The target was a SAM-dependent methyltransferase from Trebonia. Its site combined a largely looped region near the N-terminus with the face of a helix further along the chain, offering nonpolar side chains, exposed backbone and a few charges.

Target sequence: MAHDGGHWVKPGLIDITVPNAARASDFLHGGQDHFAADRKAAAALIESAPSVAAFPASARAFRCRVVRYLAADAGIRQFLDVGDGLVPPGNTHEVAQAADPTCRIVYVESDPMVFAHANATLTSAPGGMVSCVDGDIADVDGIVSGAGLSGVGRSGASAFASDVPRPGDGAILDVGQPVAVLLLSTLSHVPSAADAANLVTALMNALLSGSYLAIYHLASDLDPSLVAAIEQWNAAATMPIVLRSSAEIAALVTGLDLVPPGLVPVNDWRPDSSDPPAAAQVPIHGLVARKP

Starting minibinder, 81 residues: MKKEIKKLSEEDLKELKEILEKYKEEGIVSDEDYKKILEIAERGGFYDSTNPKLAIYKLLKYTGENGDIEAINLLFNLFLK

Predicted structure:
């Protein structure tokens, strides 16, 4: 026998029969990376909480305004976009590199389908860099190390990419320069407030003064129908979604300086006349904060 | 006129599954078999560029829509290589 029985990837890395938050979110955003179970779960969310239909446009608009501010006004050239599979990759680097093509962006994705699609489609402006690495939001040390922010060279280990050619040292962020960390819906998958606060603290402690944090978070205090819909989602899904009030979100970023207007609903954070018209209020809070 | 329908013929689907079974047993895909996978993707309307990884990804999605969990995971592993 030429093979020792270890020559193929274990079945079940991608399970299309169970609704997945990343794939359901991709469906809501009009993407292509979902299956029937995900679509059914997403449709049930919209039926229970109609405001969910407006989430993709509002979330995308907030992301674009925030990244534009960070790249064009705050002078940030490095971005760590930590996805939990709910927001498709691609907008951060496009907006950042439109402001300055030398911007470097690392996307962190935990869902293998989102990761695969990102690796097949993401491209960088000349002189810049775009990389997508796999990562678990619960493993902050792994994210920091994998992005090059621990001061130790990237190990190259990836749960999804055993033999895929990797970008050289240029795919890693430089800990010696400010970084903007984006946690856009990411903390909605961290149910413990203590764990969420510790995660934010650990990420920001790895960064220089003058680095930034951007958050948007599903709200517990803006739309009661969302609360009911998420309870239904959580009964069927493998990863719970937690909703937080404005006060609970503010508690997660204690010690950081909020960029005006501070913690507000996403459609109220520095709105731009070029944004799509808001069809309805969305129950999502957003903020941008600076590490003093 | 109807839009192009992205679908594999029965013969192409059979050939794809034979290549994937060989990959499962041997742990590698030959250059010849890799080219056959890309040709299958092209015939099915999934490959419209010089981006082979995107073609593999689209085949992965197609097999997943058909409920073939083993094929989706074999194609995912091939995509990573």
């Amino acid at each position: 026998m030429a093979h020792d029985g270890g020559h193929w990837v274990k079945p079940g890395l991608i399970d299309i029969t169970v609704p997945n938050a990343a794939r359901a979110s991709d469906f809501l955003h009009g993407g292509q990376d979902h299956f029937a179970a995900d679509r059914k779960a997403a449709a049930a969310l919209i039926e229970s909480a109609p405001s969910v239909a407006a989430f993709p446009a509002s979330a995308r608009a907030f992301r674009c305004r925030v990244v534009r501010y960070l790249a064009a006004d705050a002078g940030i050239r490095q971005f760590l976009d930590v996805g939990d599979g709910l927001v498709p990759p691609g907008n951060t680097h496009e907006v950042a590199q439109a402001a300055d093509p030398t911007c470097r962006i690392v996307y962190v994705e935990s869902d293998p389908m989102v990761f695969a699609h990102a690796n097949a489609t993401l491209t960088s402006a000349p002189g810049g860099m775009v990389s997508c690495v796999d990562g678990d939001i619960a493993d902050v040390d792994g994210i920091v190390s994998g992005a090059g922010l621990s001061g130790v060279g990237r190990s190259g280990a990836s749960a999804f990419a055993s033999d895929v050619p990797r970008p050289g040292d240029g795919a890693i962020l430089d800990v010696g320069q400010p970084v903007a960390v984006l946690l856009l819906s990411t903390l909605s998958h961290v149910p413990s407030a203590a764990d969420a606060a510790n995660l934010v603290t650990a990420l920001m402690n790895a960064l220089l003064s003058g680095s930034y944090l951007a958050i948007y978070h599903l709200a517990s205090d803006l739309d009661p129908s969302l609360v009911a819909a998420i309870e239904q989602w959580n009964a069927a899904a493998t990863m719970p979604i937690v909703l937080r009030s404005s006060a609970e979100i503010a508690a997660l970023v204690t010690g950081l300086d909020l960029v005006p207007p501070g913690l507000v609903p996403v459609n109220d954070w520095r709105p731009d006349s070029s944004d799509p018209p808001a069809a309805a209020q969305v129950p999502i809070h957003g903020l941008v904060a600076r590490k003093p | 006129m109807k839009k192009e329908i992205k679908k594999l013929s029965e013969e192409d689907l059979k050939e794809l599954k034979e290549i994937l079974e060989k990959y499962k047993e041997e742990g590698i895909v030959s250059d010849e078999d890799y080219k056959k996978i890309l040709e299958i993707a092209e015939r099915g309307g999934f490959y419209d560029s010089t981006n082979p990884k995107l073609a593999i990804y689209k085949l992965l999605k197609y097999t997943g829509e058909n409920g073939d969990i083993e094929a989706i995971n074999l194609l995912f592993n091939l995509f990573l290589k």

All structures and changes in binding came from computational modelling of the interface, and none was measured.

The starting binder engaged mainly through helices 3 and 4. On helix 3, Tyr57 hydrogen-bonded to target Asp33, Leu60 rested on target Met113, and Glu65 formed a salt bridge with target Arg39. On helix 4, Ile69, Ile72, Asn73 and Phe76 gathered around target Ile14 and Ile16. This design served as the current lead until a variant surpassed it.

In trial 1, the predicted effect of p.Asn77Glu was weaker binding. Binder Asn77, on helix 4, had only grazed target Val9, and the variant could not be placed reliably on the target. So marginal a contact did not explain the loss, and the replacement was dropped.

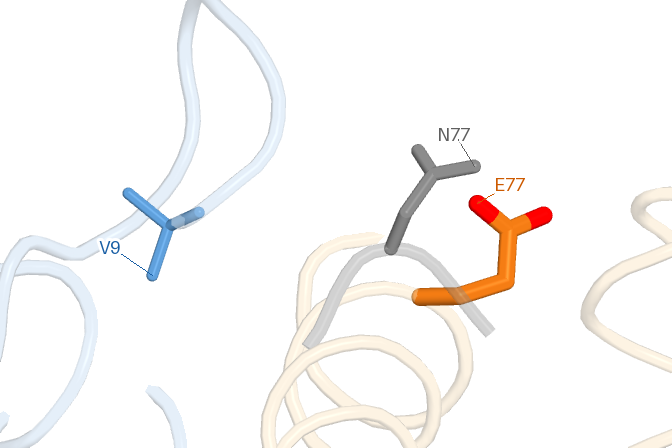
The p.Asn77Glu replacement beside target Val9, with the old side chain gray, the new one orange and the target blue. Each close-up shows one of several predicted models, with close polar atoms joined by dashes; the text goes by what most predictions agree on, which may be fewer bonds.

In trial 2, predicted affinity following p.Asn73Arg decreased relative to the current lead. Binder Asn73 had lain against target Ile14 and hydrogen-bonded to its backbone. The longer, charged arginine may have been unable to preserve that arrangement in this setting, although no dependable structure emerged to show it. Asparagine stayed.

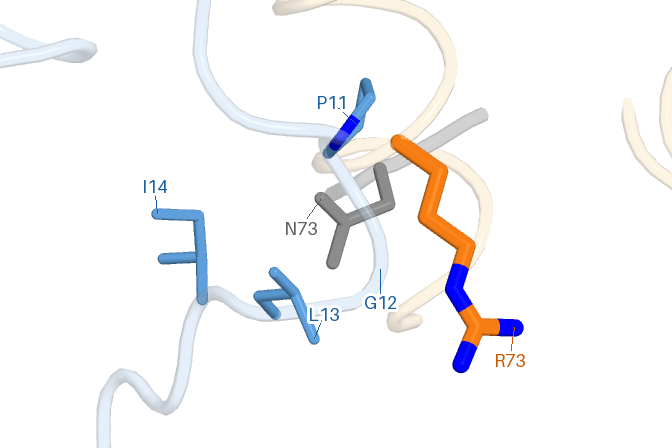
The p.Asn73Arg replacement with target Pro11, Gly12, Leu13 and Ile14.

Trial 3 put p.Leu74Phe in the binder, giving what was predicted to be a poorer binder than the current lead. Leu74, on helix 4, had leaned on target Trp8. Two aromatic rings can pair well, but the bulkier phenylalanine perhaps did not fit where leucine had. The variant's binding mode was uncertain, and it was set aside.

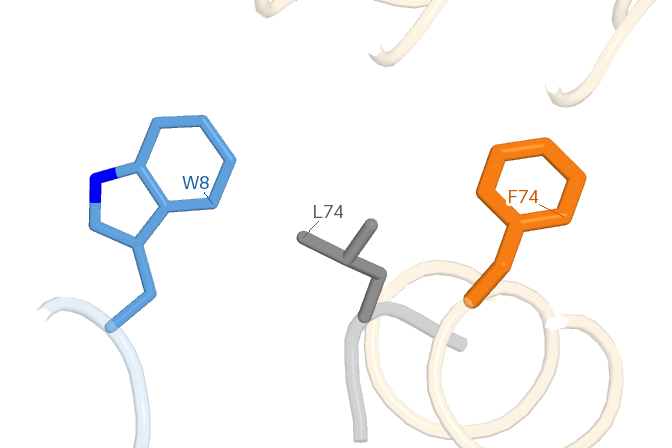
The p.Leu74Phe replacement with target Trp8.

With p.Glu65Lys/p.Glu70Thr made in trial 4, recognition of the target was predicted to deteriorate. Binder Glu65 had contacted target Phe35 and paired with target Arg39, whereas binder Glu70 had no lasting partner on the target. Turning a salt bridge into a meeting of positive charges was a plausible cause, but the replacements were not separated and no reliable complex resulted. Neither was kept.

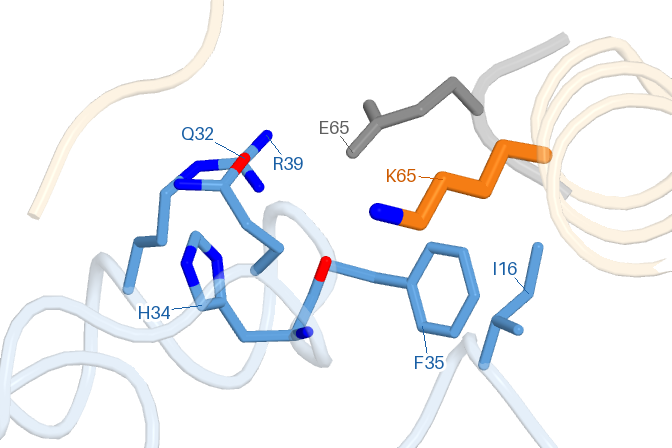
The p.Glu65Lys replacement, with the variant laid onto the earlier pose, near target Gln32, His34, Phe35 and Arg39.

The p.Tyr57Arg variant of trial 5 was expected to bind the target more weakly than the current lead. Binder Tyr57 had joined both parts of the site, hydrogen-bonding to target Asp33 while lying against target Met113, Ala116 and His117. Arginine could in principle pair with the aspartate, but probably made a poor substitute for the ring. The variant found no well-defined position, and tyrosine was retained.

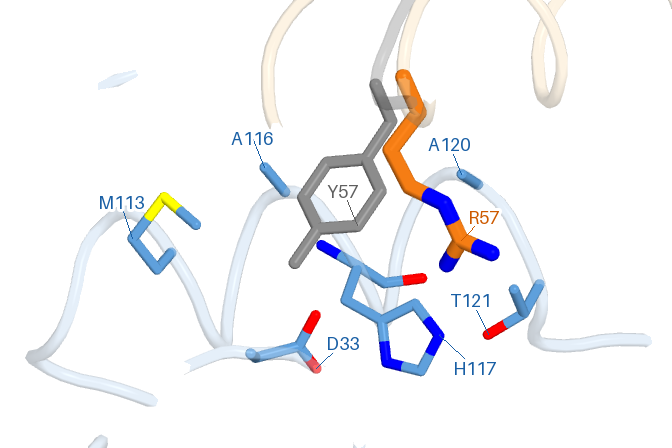
The p.Tyr57Arg replacement, with the variant laid onto the earlier pose, among target Asp33, Met113, Ala116 and His117.

In trial 6, the predicted effect of p.Leu60Met was stronger binding. Binder Met60 met target Met113 as leucine had, but the binder settled differently. Its Lys53 gained contact with target Ala120, Phe76 with target Phe115, and Leu80 with target Ala116, while contacts such as that of binder Leu74 with target Trp8 lapsed. The unbranched, flexible methionine may have permitted this adjustment while keeping the patch nonpolar. The variant became the current lead.

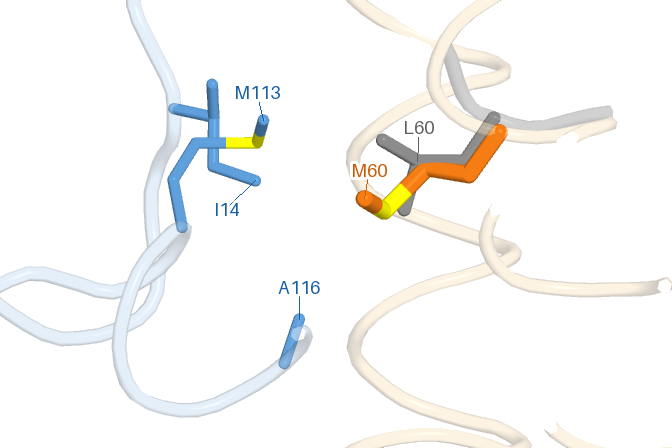
The p.Leu60Met replacement with target Ile14, Met113 and Ala116.

In trial 7, computed affinity following p.Glu65Phe/p.Phe76Met decreased sharply. One replacement removed the carboxylate that paired with target Arg39. The other removed a ring seated among target Ile14, Pro112, Phe115 and Ala116. Either loss could have mattered, and the variant yielded no trustworthy arrangement to examine. Both replacements were discarded.

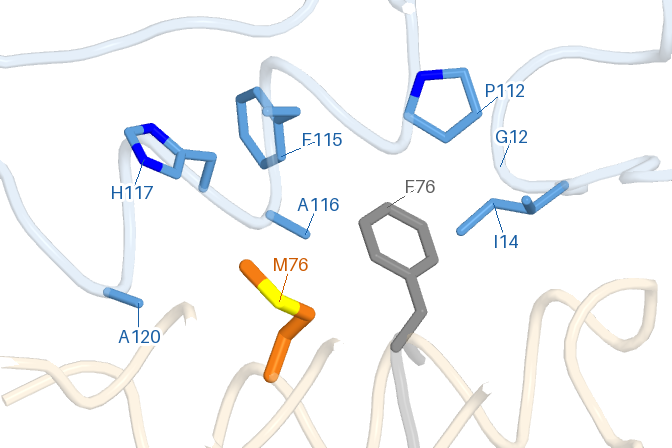
The p.Phe76Met replacement, with the variant laid onto the earlier pose, among target Ile14, Pro112, Phe115 and Ala116.

Trial 8 placed p.Asn73Arg in the binder that now carried Met60, and the result was modelled as a far poorer binder than the current lead. Asn73 had touched target Leu13 and Ile14 and kept its hydrogen bond to the latter's backbone. Again the arginine variant could not be positioned with confidence, suggesting that Met60 had not helped to accommodate it. The lead was unchanged.

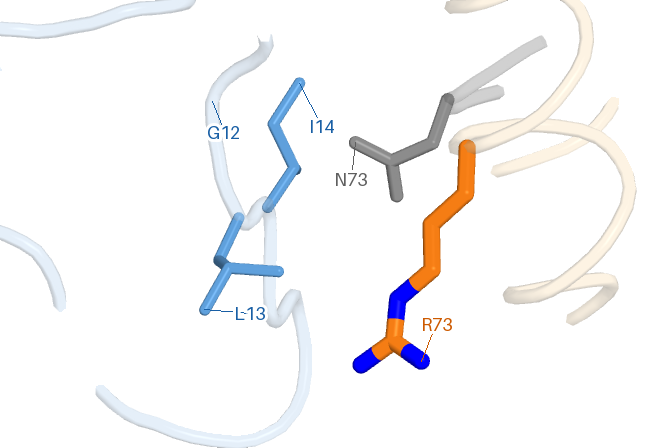
The p.Asn73Arg replacement with target Gly12, Leu13 and Ile14.

With p.Ile69Gln made in trial 9, recognition of the target was predicted to improve. Binder Ile69 had offered only a nonpolar contact with target Ile16. Glutamine hydrogen-bonded to the backbone of target Ile14 and Ile16 and lay against target Asp15, while binder Ile72 picked up contact with target Ile16. An amide can both donate and accept hydrogen bonds, which probably suited the loop's exposed peptide groups. Gln69 joined Met60 in the current lead.

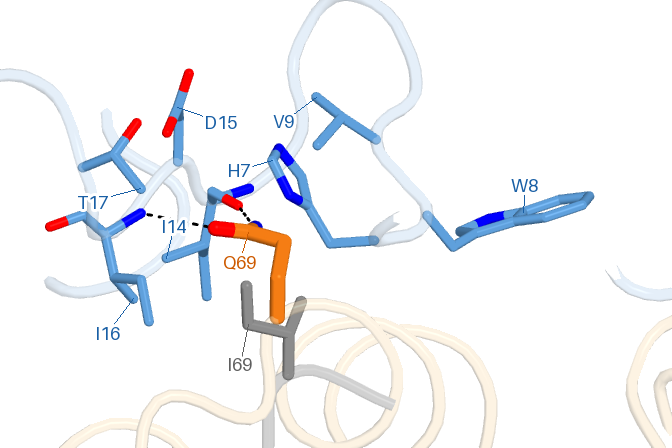
The p.Ile69Gln replacement with target Ile14, Asp15, Ile16 and Thr17.

The p.Gln69Lys/p.Phe76Met variant of trial 10 was expected to bind much more weakly than the current lead. Binder Lys69 reached target Ile16 and Thr17 but made neither of glutamine's backbone hydrogen bonds. Binder Met76 still touched target Ile14, Pro112 and Ala116, though without a ring's broad face. The binder moved, and its Lys53 lost target Asn119 and Ala120. Both replacements may have contributed, and neither was carried forward.

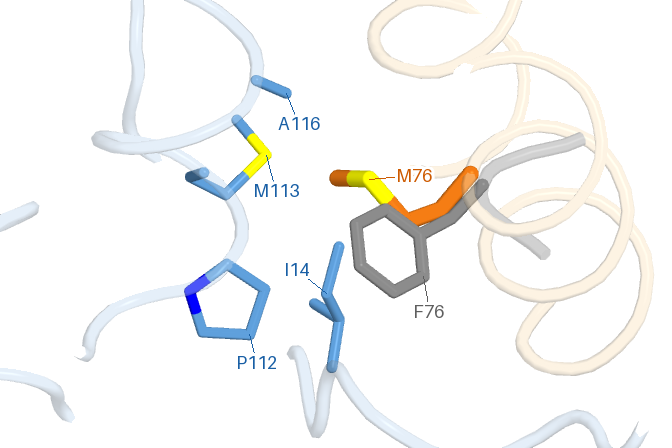
The p.Phe76Met replacement, with the old binder laid onto the new pose, among target Ile14, Pro112, Met113 and Ala116.

In trial 11, the predicted effect of p.Lys24Leu/p.Gln69Lys was weaker binding. On binder helix 1, Lys24 had no persistent target contact, and leucine merely brushed target Trp8. Binder Lys69 again gave up the backbone hydrogen bonds as the binder shifted. Their loss in both lysine variants suggested a shared cause, and the steeper fall in trial 10 hinted at a further cost of removing binder Phe76, though none of these replacements was tested alone. The lead stood.

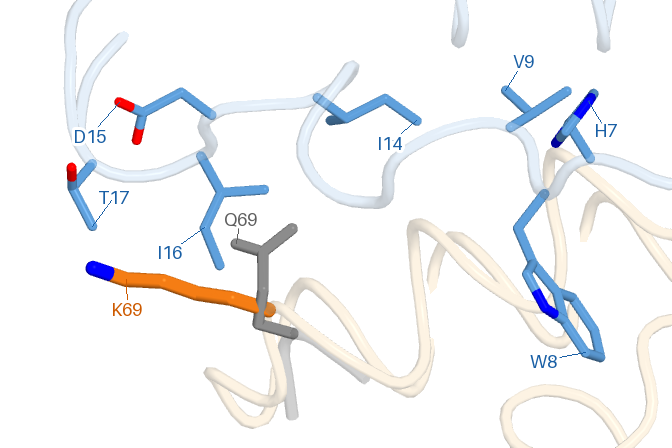
The p.Gln69Lys replacement with target Ile14, Asp15, Ile16 and Thr17.

In trial 12, modelled affinity following p.Ile72Leu increased greatly. Binder Leu72 kept contact with target Ile14 and Phe35 but released target Ile16. As the binder repositioned, its Gln69 closed on target Ile16 and its Met60 and Phe79 reached target Ala116, at the expense of a few contacts elsewhere. Moving the side chain's branch one carbon outward may have improved the fit, and leucine also generally favors helices more than isoleucine does. The contacts alone did not account for the size of the gain. Leu72 entered the current lead.

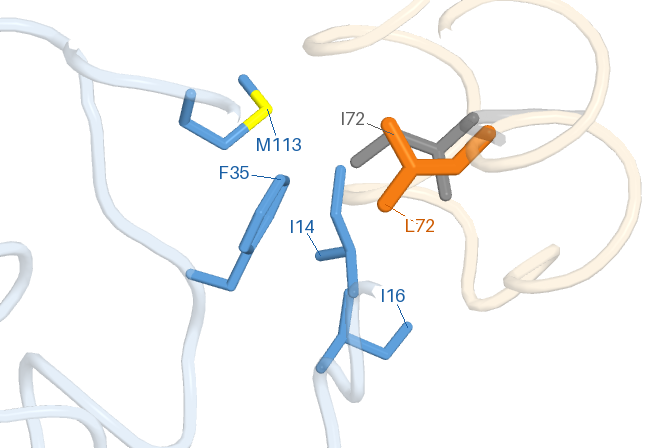
The p.Ile72Leu replacement with target Ile14, Ile16, Phe35 and Met113.

Trial 13 introduced p.Gly64Met, giving what was predicted to be a much poorer binder than the current lead. Gly64, on binder helix 3, had sat just within reach of target Ile16 and Phe35. Methionine found target Ile14 and Met113, but the binder was displaced. Its Glu65 lost the salt bridge to target Arg39, and its Gln69 lost the hydrogen bond to target Ile16. Glycine's lack of a side chain had apparently allowed a close approach, and it was retained.

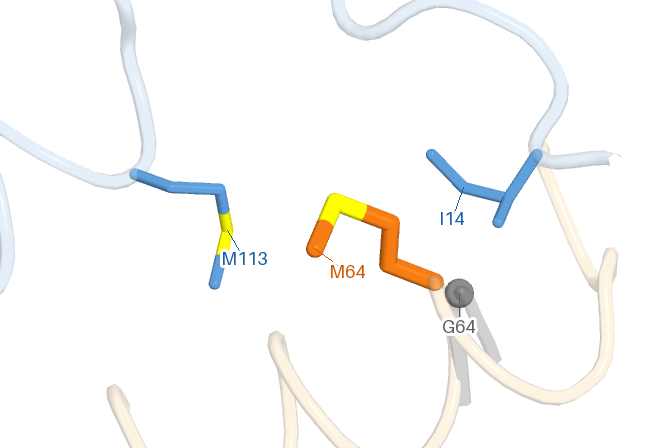
The p.Gly64Met replacement, with the old binder laid onto the new pose, beside target Ile14 and Met113.

With p.Asn73Arg/p.Asn77Glu made in trial 14, recognition of the target was predicted to improve. Binder Arg73 preserved the backbone hydrogen bond to target Ile14, added another to the backbone of target Pro11, and lay along target Gly12. Binder Glu77 met target Pro11, where asparagine had lacked a steady partner, and binder Tyr57 gained a hydrogen bond to the backbone of target Gln32. Each replacement alone had been unfavorable in earlier leads. One helical turn apart, their opposite charges may have steadied each other, or Gln69 and Leu72 may have created a more accommodating setting. The trial could not distinguish these explanations, and the pair entered the current lead together.

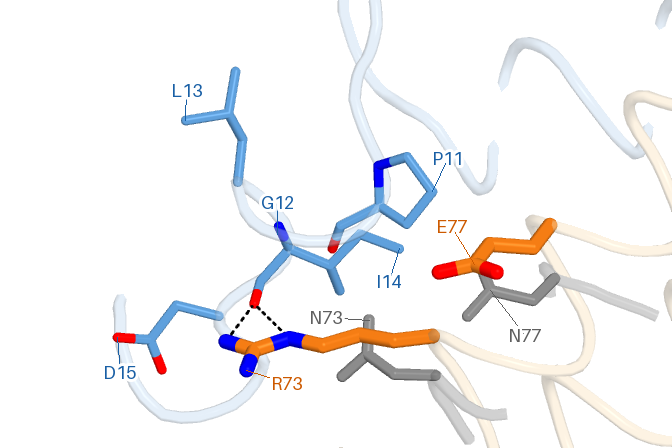
The p.Asn73Arg/p.Asn77Glu replacements with target Pro11, Gly12, Leu13, Ile14 and Asp15.

The p.Met60Gln variant of trial 15 was expected to bind far more weakly than the current lead. Binder Met60 had nestled against target Met113 and Ala116, which glutamine only skimmed. Binder Leu54 also lost target Thr121, and binder Phe76 lost target Val9. Since glutamine resembles methionine in length, its polarity was the probable liability on this nonpolar patch. Methionine was kept.

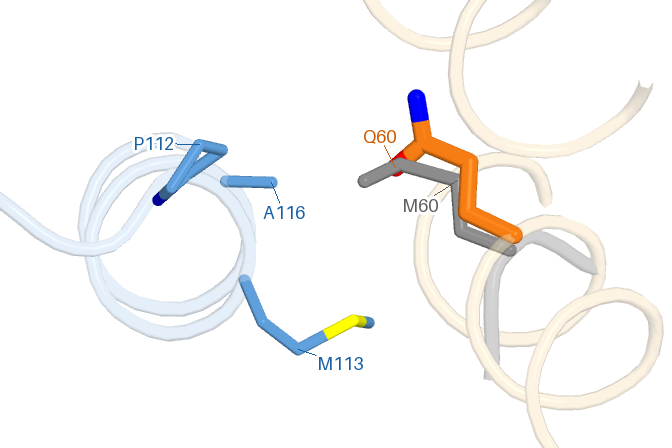
The p.Met60Gln replacement with target Pro112, Met113 and Ala116.

The best design was therefore that of trial 14, which carried p.Leu60Met/p.Ile69Gln/p.Ile72Leu/p.Asn73Arg/p.Asn77Glu. Its interface was modelled with confidence, and its predicted binding was far stronger than that of the starting design.

Final sequence: MKKEIKKLSEEDLKELKEILEKYKEEGIVSDEDYKKILEIAERGGFYDSTNPKLAIYKLMKYTGENGDQEALRLLFELFLK

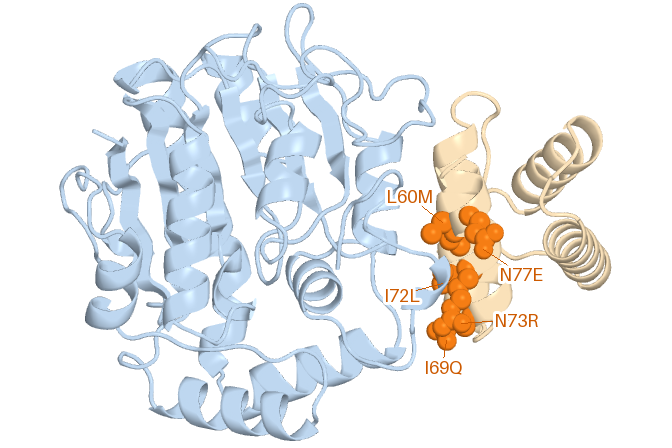
The whole final complex, with the target pale blue, the binder pale orange and the side chains that differ from the start as orange spheres.

Against this target, the predictions favored a binder that combined closely fitted nonpolar side chains with hydrogen bonds to exposed backbone. On binder helix 3, that meant tyrosine at 57 to span target Asp33 and the neighboring helix, flexible, nonpolar methionine at 60 against target Met113 and Ala116, glycine at 64, and probably an acid at 65 facing target Arg39. On helix 4, it meant glutamine at 69 for the backbone of target Ile16, leucine at 72 against target Ile14 and Phe35, and probably an aromatic ring at 76. Arginine at 73 and glutamate at 77 were favored only as a pair, with Gln69 and Leu72 already present. The predictions argued against arginine at binder position 57, a polar group at 60, bulk at 64 and phenylalanine at 74, and, less directly, against lysine at 65 or 69.